The target is holo-[acyl-carrier-protein] synthase from Bacillota.

Target sequence: MSILGCGVDIVETERIAKAVARTRFQERVFSQAEREQLAGKGTQSWAGRFAAKEAVMKAIGTGWSRGVGFGQIEILTLETGRPIVKLSGTALEISRTLGVKEIFVSISHSRDYAVAFAVAVGEEM

Starting antibody Fv, with heavy and light chains each numbered sequentially: VH: QVQLLQGGAGLLKPSETLSLTCAVYGGSYDVELWSWIRQPPGKGLEWIGEISFYELTKYNPSLESRISISVDTSKNQVFLRVRFVTAADTAVYFCSGIGPDDDNGENVEIWGQGTMVTVSS VL: DIVMTQSPLSLPVTPGEPASISCRSSQSVVNKNGLLSLVWYLQKPGQAPHLLIYLGSYRASGVPGRFSGSGSGTDFTLKISRVEVEDVGVYYCMQLLEVPYTFGQGTKLEIK

The two are predicted to dock like this:
Amino acid sequence: MSILGCGVDIVETERIAKAVARTRFQERVFSQAEREQLAGKGTQSWAGRFAAKEAVMKAIGTGWSRGVGFGQIEILTLETGRPIVKLSGTALEISRTLGVKEIFVSISHSRDYAVAFAVAVGEEM
Amino acid sequence: QVQLLQGGAGLLKPSETLSLTCAVYGGSYDVELWSWIRQPPGKGLEWIGEISFYELTKYNPSLESRISISVDTSKNQVFLRVRFVTAADTAVYFCSGIGPDDDNGENVEIWGQGTMVTVSS
Amino acid sequence: DIVMTQSPLSLPVTPGEPASISCRSSQSVVNKNGLLSLVWYLQKPGQAPHLLIYLGSYRASGVPGRFSGSGSGTDFTLKISRVEVEDVGVYYCMQLLEVPYTFGQGTKLEIK
Repeated sequence: MSILGCGVDIVETERIAKAVARTRFQERVFSQAEREQLAGKGTQSWAGRFAAKEAVMKAIGTGWSRGVGFGQIEILTLETGRPIVKLSGTALEISRTLGVKEIFVSISHSRDYAVAFAVAVGEEM
Repeated sequence: QVQLLQGGAGLLKPSETLSLTCAVYGGSYDVELWSWIRQPPGKGLEWIGEISFYELTKYNPSLESRISISVDTSKNQVFLRVRFVTAADTAVYFCSGIGPDDDNGENVEIWGQGTMVTVSS
Repeated sequence: DIVMTQSPLSLPVTPGEPASISCRSSQSVVNKNGLLSLVWYLQKPGQAPHLLIYLGSYRASGVPGRFSGSGSGTDFTLKISRVEVEDVGVYYCMQLLEVPYTFGQGTKLEIK
């Protein structure tokens, strides 16, 4: 098992708040389960979850890619507060081609910024 | 059918400022990354720059001192300004957008049809 | 800047025959994860470009299966298994590894 990639993303919470104010954007970017966990939470929590999706894209090497979207990267928090990453669609296909077995994410935020870090681990193919 | 609709003036004098707009038309398409690309008549493509829906920009260094790209996320619109134009700025200017389609959350890329910009000599 | 060089610049073909377009970069466009930061576009006459291939080999939504992309390091190929009349136009490769993002010169595919 080795580190196959990592990614970091930082976003301004105000910019994410503008996008998230649109219900259609929420539904396209965040799964039902993610929206349920974020319901009633402040902008910083939404921005953190968004930054985590971008960090995961960077960690698997898709970056700002055609074909991979935020809806294909689901990040849920356990009752302990630990984030869990699930991939679907093209994001999953690419991760399997790369030999990724697991992705770890850490999220932190303040009033004005959210940051997320992602590490993809597995065996090189 | 969703399209990117381009607007702005196409005939300029040297030293004027080029201003172009690009907006989503004909349906819902939440653009996450906007780009501007230009094509001089009969020539290839040149990347101008990009802006994300949270206003993070990247510019072609050859143009960076003269350009700005801005976005109005609430209206799903992007803008390009190019200051101090010369005849070398004569080109068709395209916008493109990347964002999720309705079916599966997969990002797709859509281009506007282009705006011909002529800078008189 | 990464220079992208296409060959041939003009490619006359007969409908039904295969076609192959080469693109070469001045330096590797493989990212840290081993993915190709390379896309292919087709610009049909009088139209804007549209995406054919991303990450070197993934077909964009709606692109016919006769199109395929491949390559490694600095050498990339777009193949059309059976050319159809609607495939005429100018094909561009583009690298997305480093700013400024750069295009090849274009390959004009024409019907003989």

All structures and binding outcomes here are computed predictions, not measurements.

Q: The starting design is our template. What happens with light N33W and light L96Y?

A: The pair is predicted to be neutral, and the template stays. In CDR-L1, light W33 keeps asparagine's hydrogen bond to the target A59 backbone, loses the one to target L4 and adds packing on target K58. Light position 96 only grazes target R66 either way. Gains and losses may simply cancel.

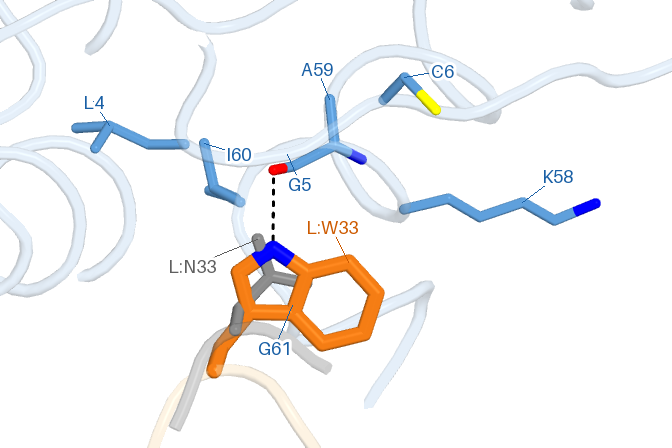
Light N33W near target K58, A59, I60 and G61, with the old side chain gray, the new one orange and target residues blue. In every panel, a dashed line is a polar contact in that particular model; the text goes by what most predictions agree on, which may be fewer bonds.

Q: What about heavy L33K with heavy D101G?

A: The modelled interface improves, and this becomes the template. Heavy L33 packed against target W64; lysine instead hydrogen-bonds to its backbone, despite lying near the positive target R66. In CDR-H3, heavy G101 makes a backbone hydrogen bond to target R28, which aspartate hardly reached. Either mutation could account for the gain.

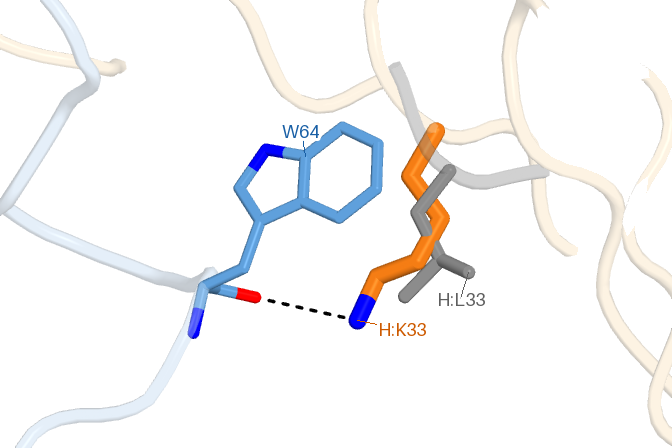
Heavy L33K beside target W64.

Q: How does heavy G101I fare?

A: It is predicted to be strongly deleterious. Glycine bonded to target R28 through its backbone, but the variant cannot be placed reliably, so its contacts are unknown. Perhaps the loop cannot accommodate a branched side chain here.

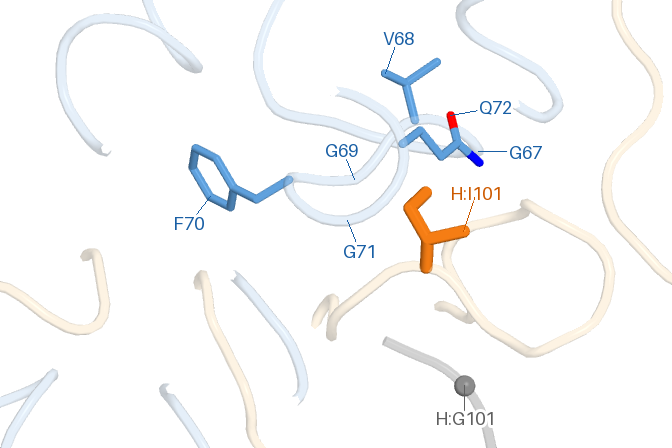
Heavy G101I laid onto the template's pose, near target G67 through Q72.

Q: Suppose we combine heavy I98V and light Y58F?

A: This is expected to hurt badly. The shorter heavy V98 nearly loses contact with target R66, while light F58 still rests on target I94 and adds E93. Heavy E32 and K33 also lose their hydrogen bonds to target W64. Conservative mutations can apparently disturb contacts elsewhere, though this trial cannot assign the blame.

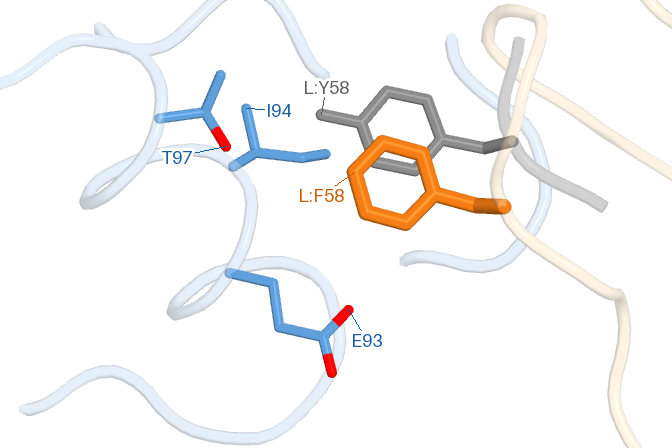
Light Y58F with target E93, I94 and T97.

Q: What do light K32I and light V39W do together?

A: They are predicted to destabilize the complex. Light position 32 remains in marginal contact with target C6. Light V39 skimmed target R66, whereas tryptophan lies against target S65. Meanwhile heavy N107 loses its contacts with target G67, V68 and G69, suggesting that the added bulk displaces CDR-H3 from this loop.

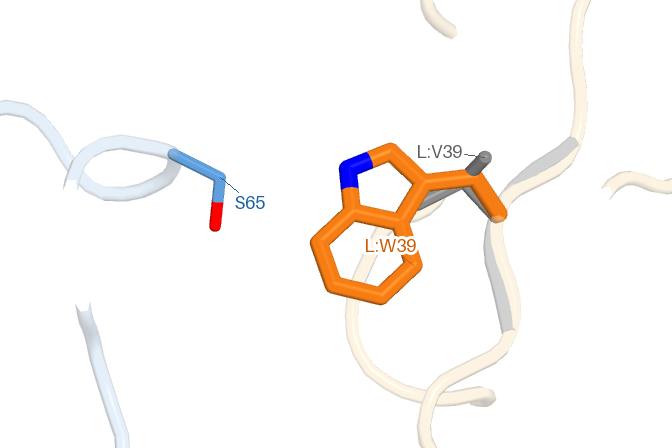
Light V39W beside target S65, with the old binder laid onto the new pose.

Q: And light N31P with light S37F?

A: This pair is predicted to be beneficial and is carried forward. Proline gives up the hydrogen bond from light N31 to the target G61 backbone, but light F37 packs against target G61 and T62, where serine had no lasting contact. The pose shifts, and heavy V31 and F53 gain backbone hydrogen bonds to target R28 and R22, respectively. The ring may suit the exposed surface around a glycine, but its contribution is not isolated.

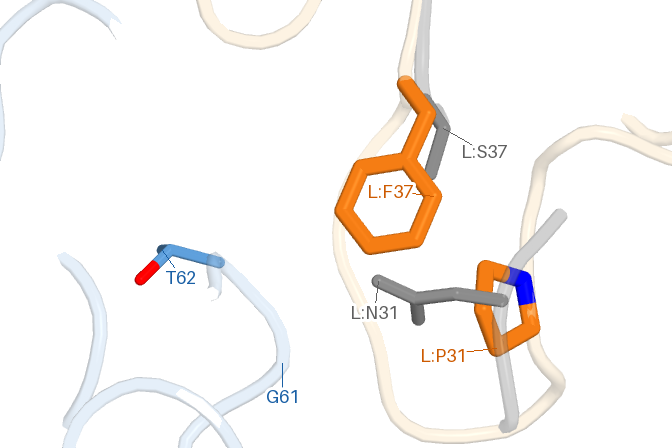
Light S37F and N31P with target G61 and T62.

Q: Does the extra methyl group of heavy S52T matter?

A: Yes, the modelled interface deteriorates. Both residues touch target W64 from CDR-H2, but the pose moves and those new backbone bonds from heavy V31 and F53 disappear. Contacts gained by CDR-H3 seem not to compensate.

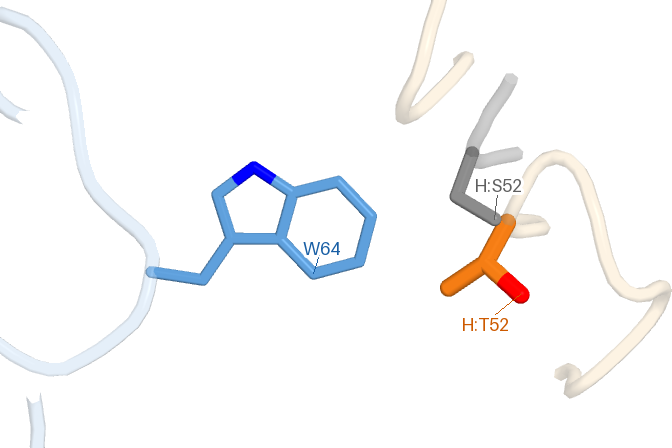
Heavy S52T beside target W64.

Q: What follows from heavy G99L and heavy V108W, both in CDR-H3?

A: They are expected to hurt. Heavy G99 shared a backbone-to-backbone hydrogen bond with target G67, and heavy V108 lay against target R66 and G67. Neither replacement holds a steady contact, so the larger side chains probably fit poorly against this loop.

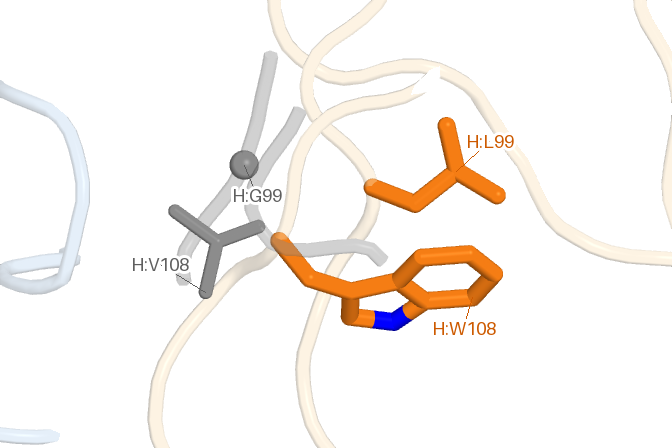
Heavy G99L and V108W, with the old binder laid onto the new pose and no target residue near enough to draw.

Q: What would you expect from heavy E32Q with heavy P100G?

A: The combination is predicted to destabilize the complex greatly. Heavy E32 packed on and hydrogen-bonded to target W64; glutamine touches target F70 instead. Heavy position 100 exchanges faint contacts around target G67 for a faint one with target R28. The pose shifts, and heavy K33 also lets go of target W64. Losing that grip, loosening CDR-H3, or both could be responsible.

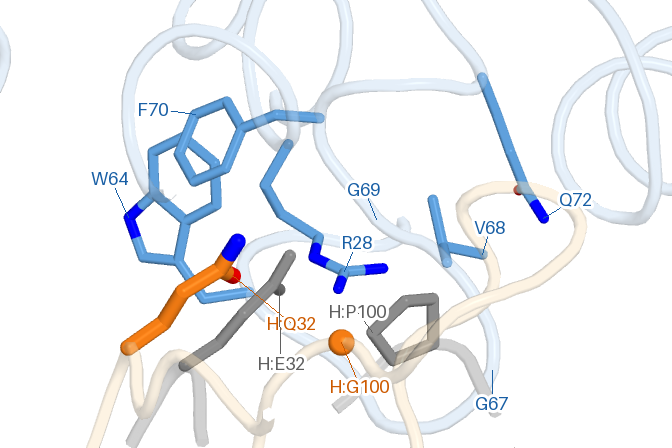
Heavy E32Q and P100G with target R28, W64, G67 and F70.

Q: How about heavy Y54K with light L35H?

A: The pair is predicted to be deleterious. Heavy K54 forms salt bridges with target D9 and E54, replacing tyrosine's packing on target R15, F50 and W64. Light H35 meets target I94 and L98, where leucine had no stable contact in this template. The pose changes, and heavy E32 loses its hydrogen bond to target W64. New charge pairs may not repay the lost aromatic packing.

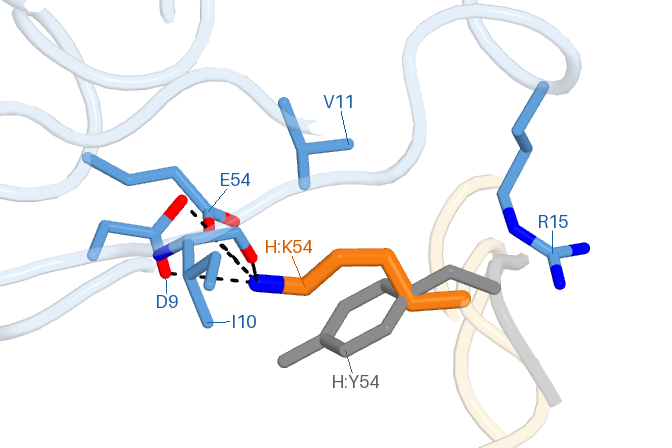
Heavy Y54K with target D9, I10, V11, R15 and E54, the old binder laid onto the new pose.

Q: What does heavy E32F do on its own?

A: It is predicted to stabilize the complex, and it joins the template. Glutamate's hydrogen bond to target W64 goes, but phenylalanine nestles among target F25, V29, F50, W64 and F70. This largely aromatic pocket plausibly prefers a nonpolar ring to a carboxylate that must shed water. As the pose adjusts, heavy S28 bonds to target R28 and heavy D30 pairs with target R22.

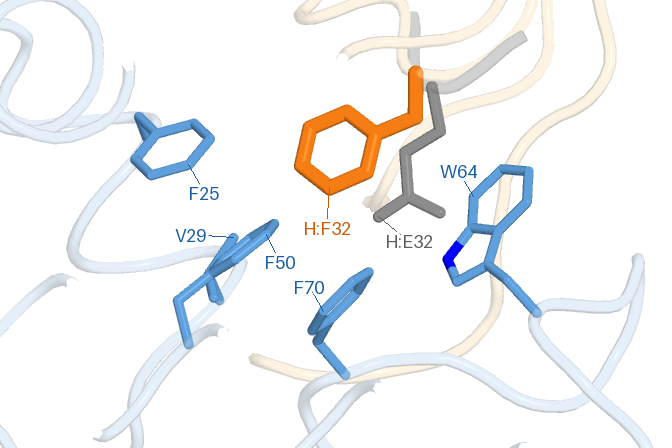
Heavy E32F among target F25, V29, F50, W64 and F70, with the old binder laid onto the new pose.

Q: Where do heavy G101E and light L96Y take us?

A: The modelled interface deteriorates sharply. Like glycine, heavy E101 only brushes target R28, adding glancing contacts with target G69 through G71; light position 96 stays at the fringe of target R66. Heavy S28 loses its bonds to target R28. Since light L96Y appeared in a neutral pair and heavy G101I fared badly alone, suspicion falls on replacing the glycine.

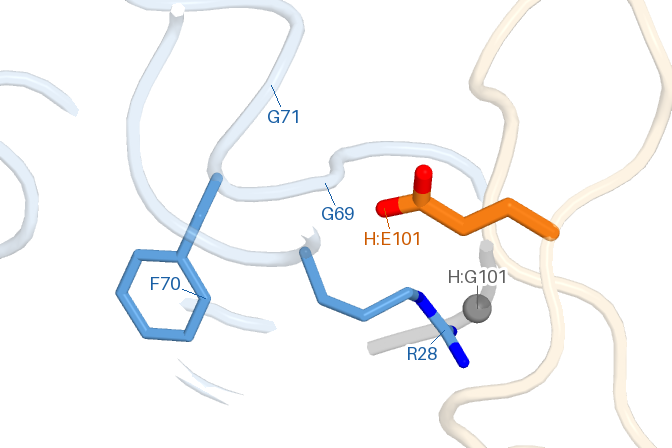
Heavy G101E near target R28, G69, F70 and G71.

Q: What if we make heavy D30E and heavy F53W?

A: These mutations are expected to hurt. Heavy E30 keeps the salt bridge to target R22 but loses the one to R28. Heavy W53 reaches target W64 while giving up A19 and F25, and heavy F32 loses target F25 and F50. The larger ring may compete with its neighbour for the pocket, though the lost charge pair could matter too.

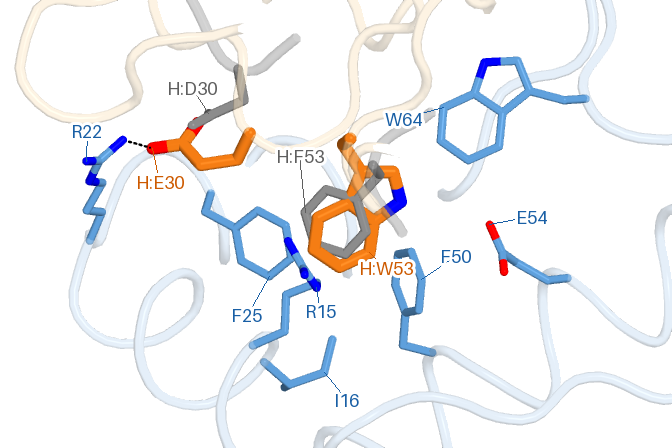
Heavy F53W and D30E with target R15, I16, R22, F25, F50 and W64.

Q: What is the effect of heavy S28R?

A: It is predicted to be deleterious. The backbone hydrogen bond to target R28 survives, but serine's side-chain bond is lost, and the new arginine lies against target R24. Positive charge is probably unwelcome among these target arginines.

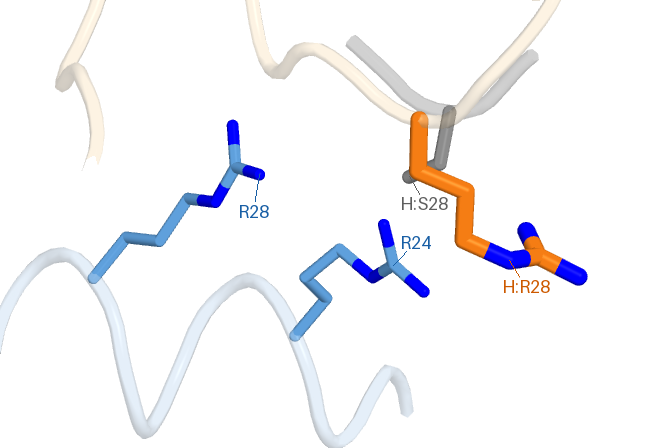
Heavy S28R with target R24 and R28.

Q: How does heavy G99L behave without a partner mutation?

A: It is predicted to destabilize the complex. Glycine only grazed target W64 in this template, and leucine finds no lasting contact, so local contacts explain little. Heavy S28 and D30 lose side-chain interactions with target R28, hinting at an indirect effect through loop shape.

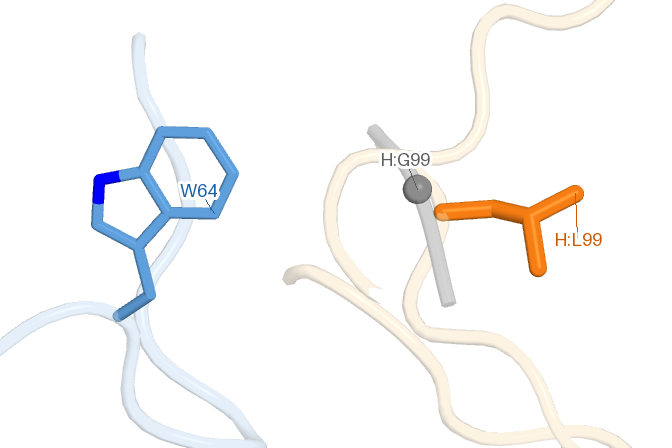
Heavy G99L near target W64.

Q: What comes of heavy F32Q with heavy G101S?

A: This trial is expected to hurt greatly. Heavy Q32 retains target W64 and F70 but loses F25, V29 and F50. Heavy S101 gains a backbone hydrogen bond to target R28, which glycine scarcely touched in this template. A poorly filled pocket is a likely cause, although losing the glycine may contribute.

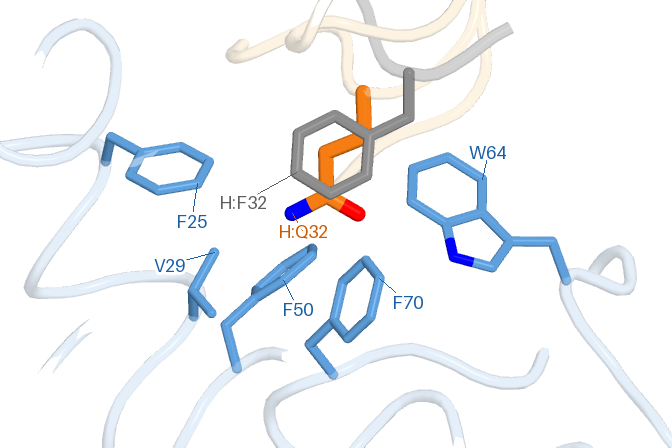
Heavy F32Q among target F25, V29, F50, W64 and F70.

The best design carries heavy E32F, L33K and D101G with light N31P and S37F. It is predicted to be far better than the start, and its interface is modelled with confidence.

Final sequence: VH: QVQLLQGGAGLLKPSETLSLTCAVYGGSYDVFKWSWIRQPPGKGLEWIGEISFYELTKYNPSLESRISISVDTSKNQVFLRVRFVTAADTAVYFCSGIGPGDDNGENVEIWGQGTMVTVSS VL: DIVMTQSPLSLPVTPGEPASISCRSSQSVVPKNGLLFLVWYLQKPGQAPHLLIYLGSYRASGVPGRFSGSGSGTDFTLKISRVEVEDVGVYYCMQLLEVPYTFGQGTKLEIK

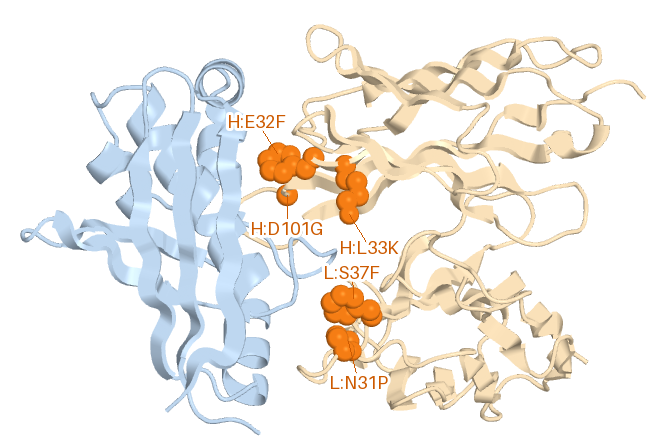
The final complex, with the target pale blue, the binder pale orange and side chains that differ from the start as orange spheres.

So what does this target want? The predictions favor phenylalanine at heavy 32, filling the pocket of target F25, V29, F50, W64 and F70, with the aromatic heavy F53 and Y54 alongside. Around that core, acidic residues meet target arginines: heavy D30 pairs with R22 and R28, heavy E55 with R15, heavy D102 with R24 and R28, and heavy E109 with R66. Heavy I98 and light Y41, L51 and Y54 also hold target R66, while the small, polar heavy S28, N104 and N107 supply hydrogen bonds. Heavy K33 and light P31 and F37 are supported only as parts of paired mutations.

The predictions also favor keeping glycine at heavy 99 and 101 and serine at heavy 52. They argue against arginine at heavy 28, polar side chains at heavy 32, and added bulk that buys a local contact while unsettling its neighbours.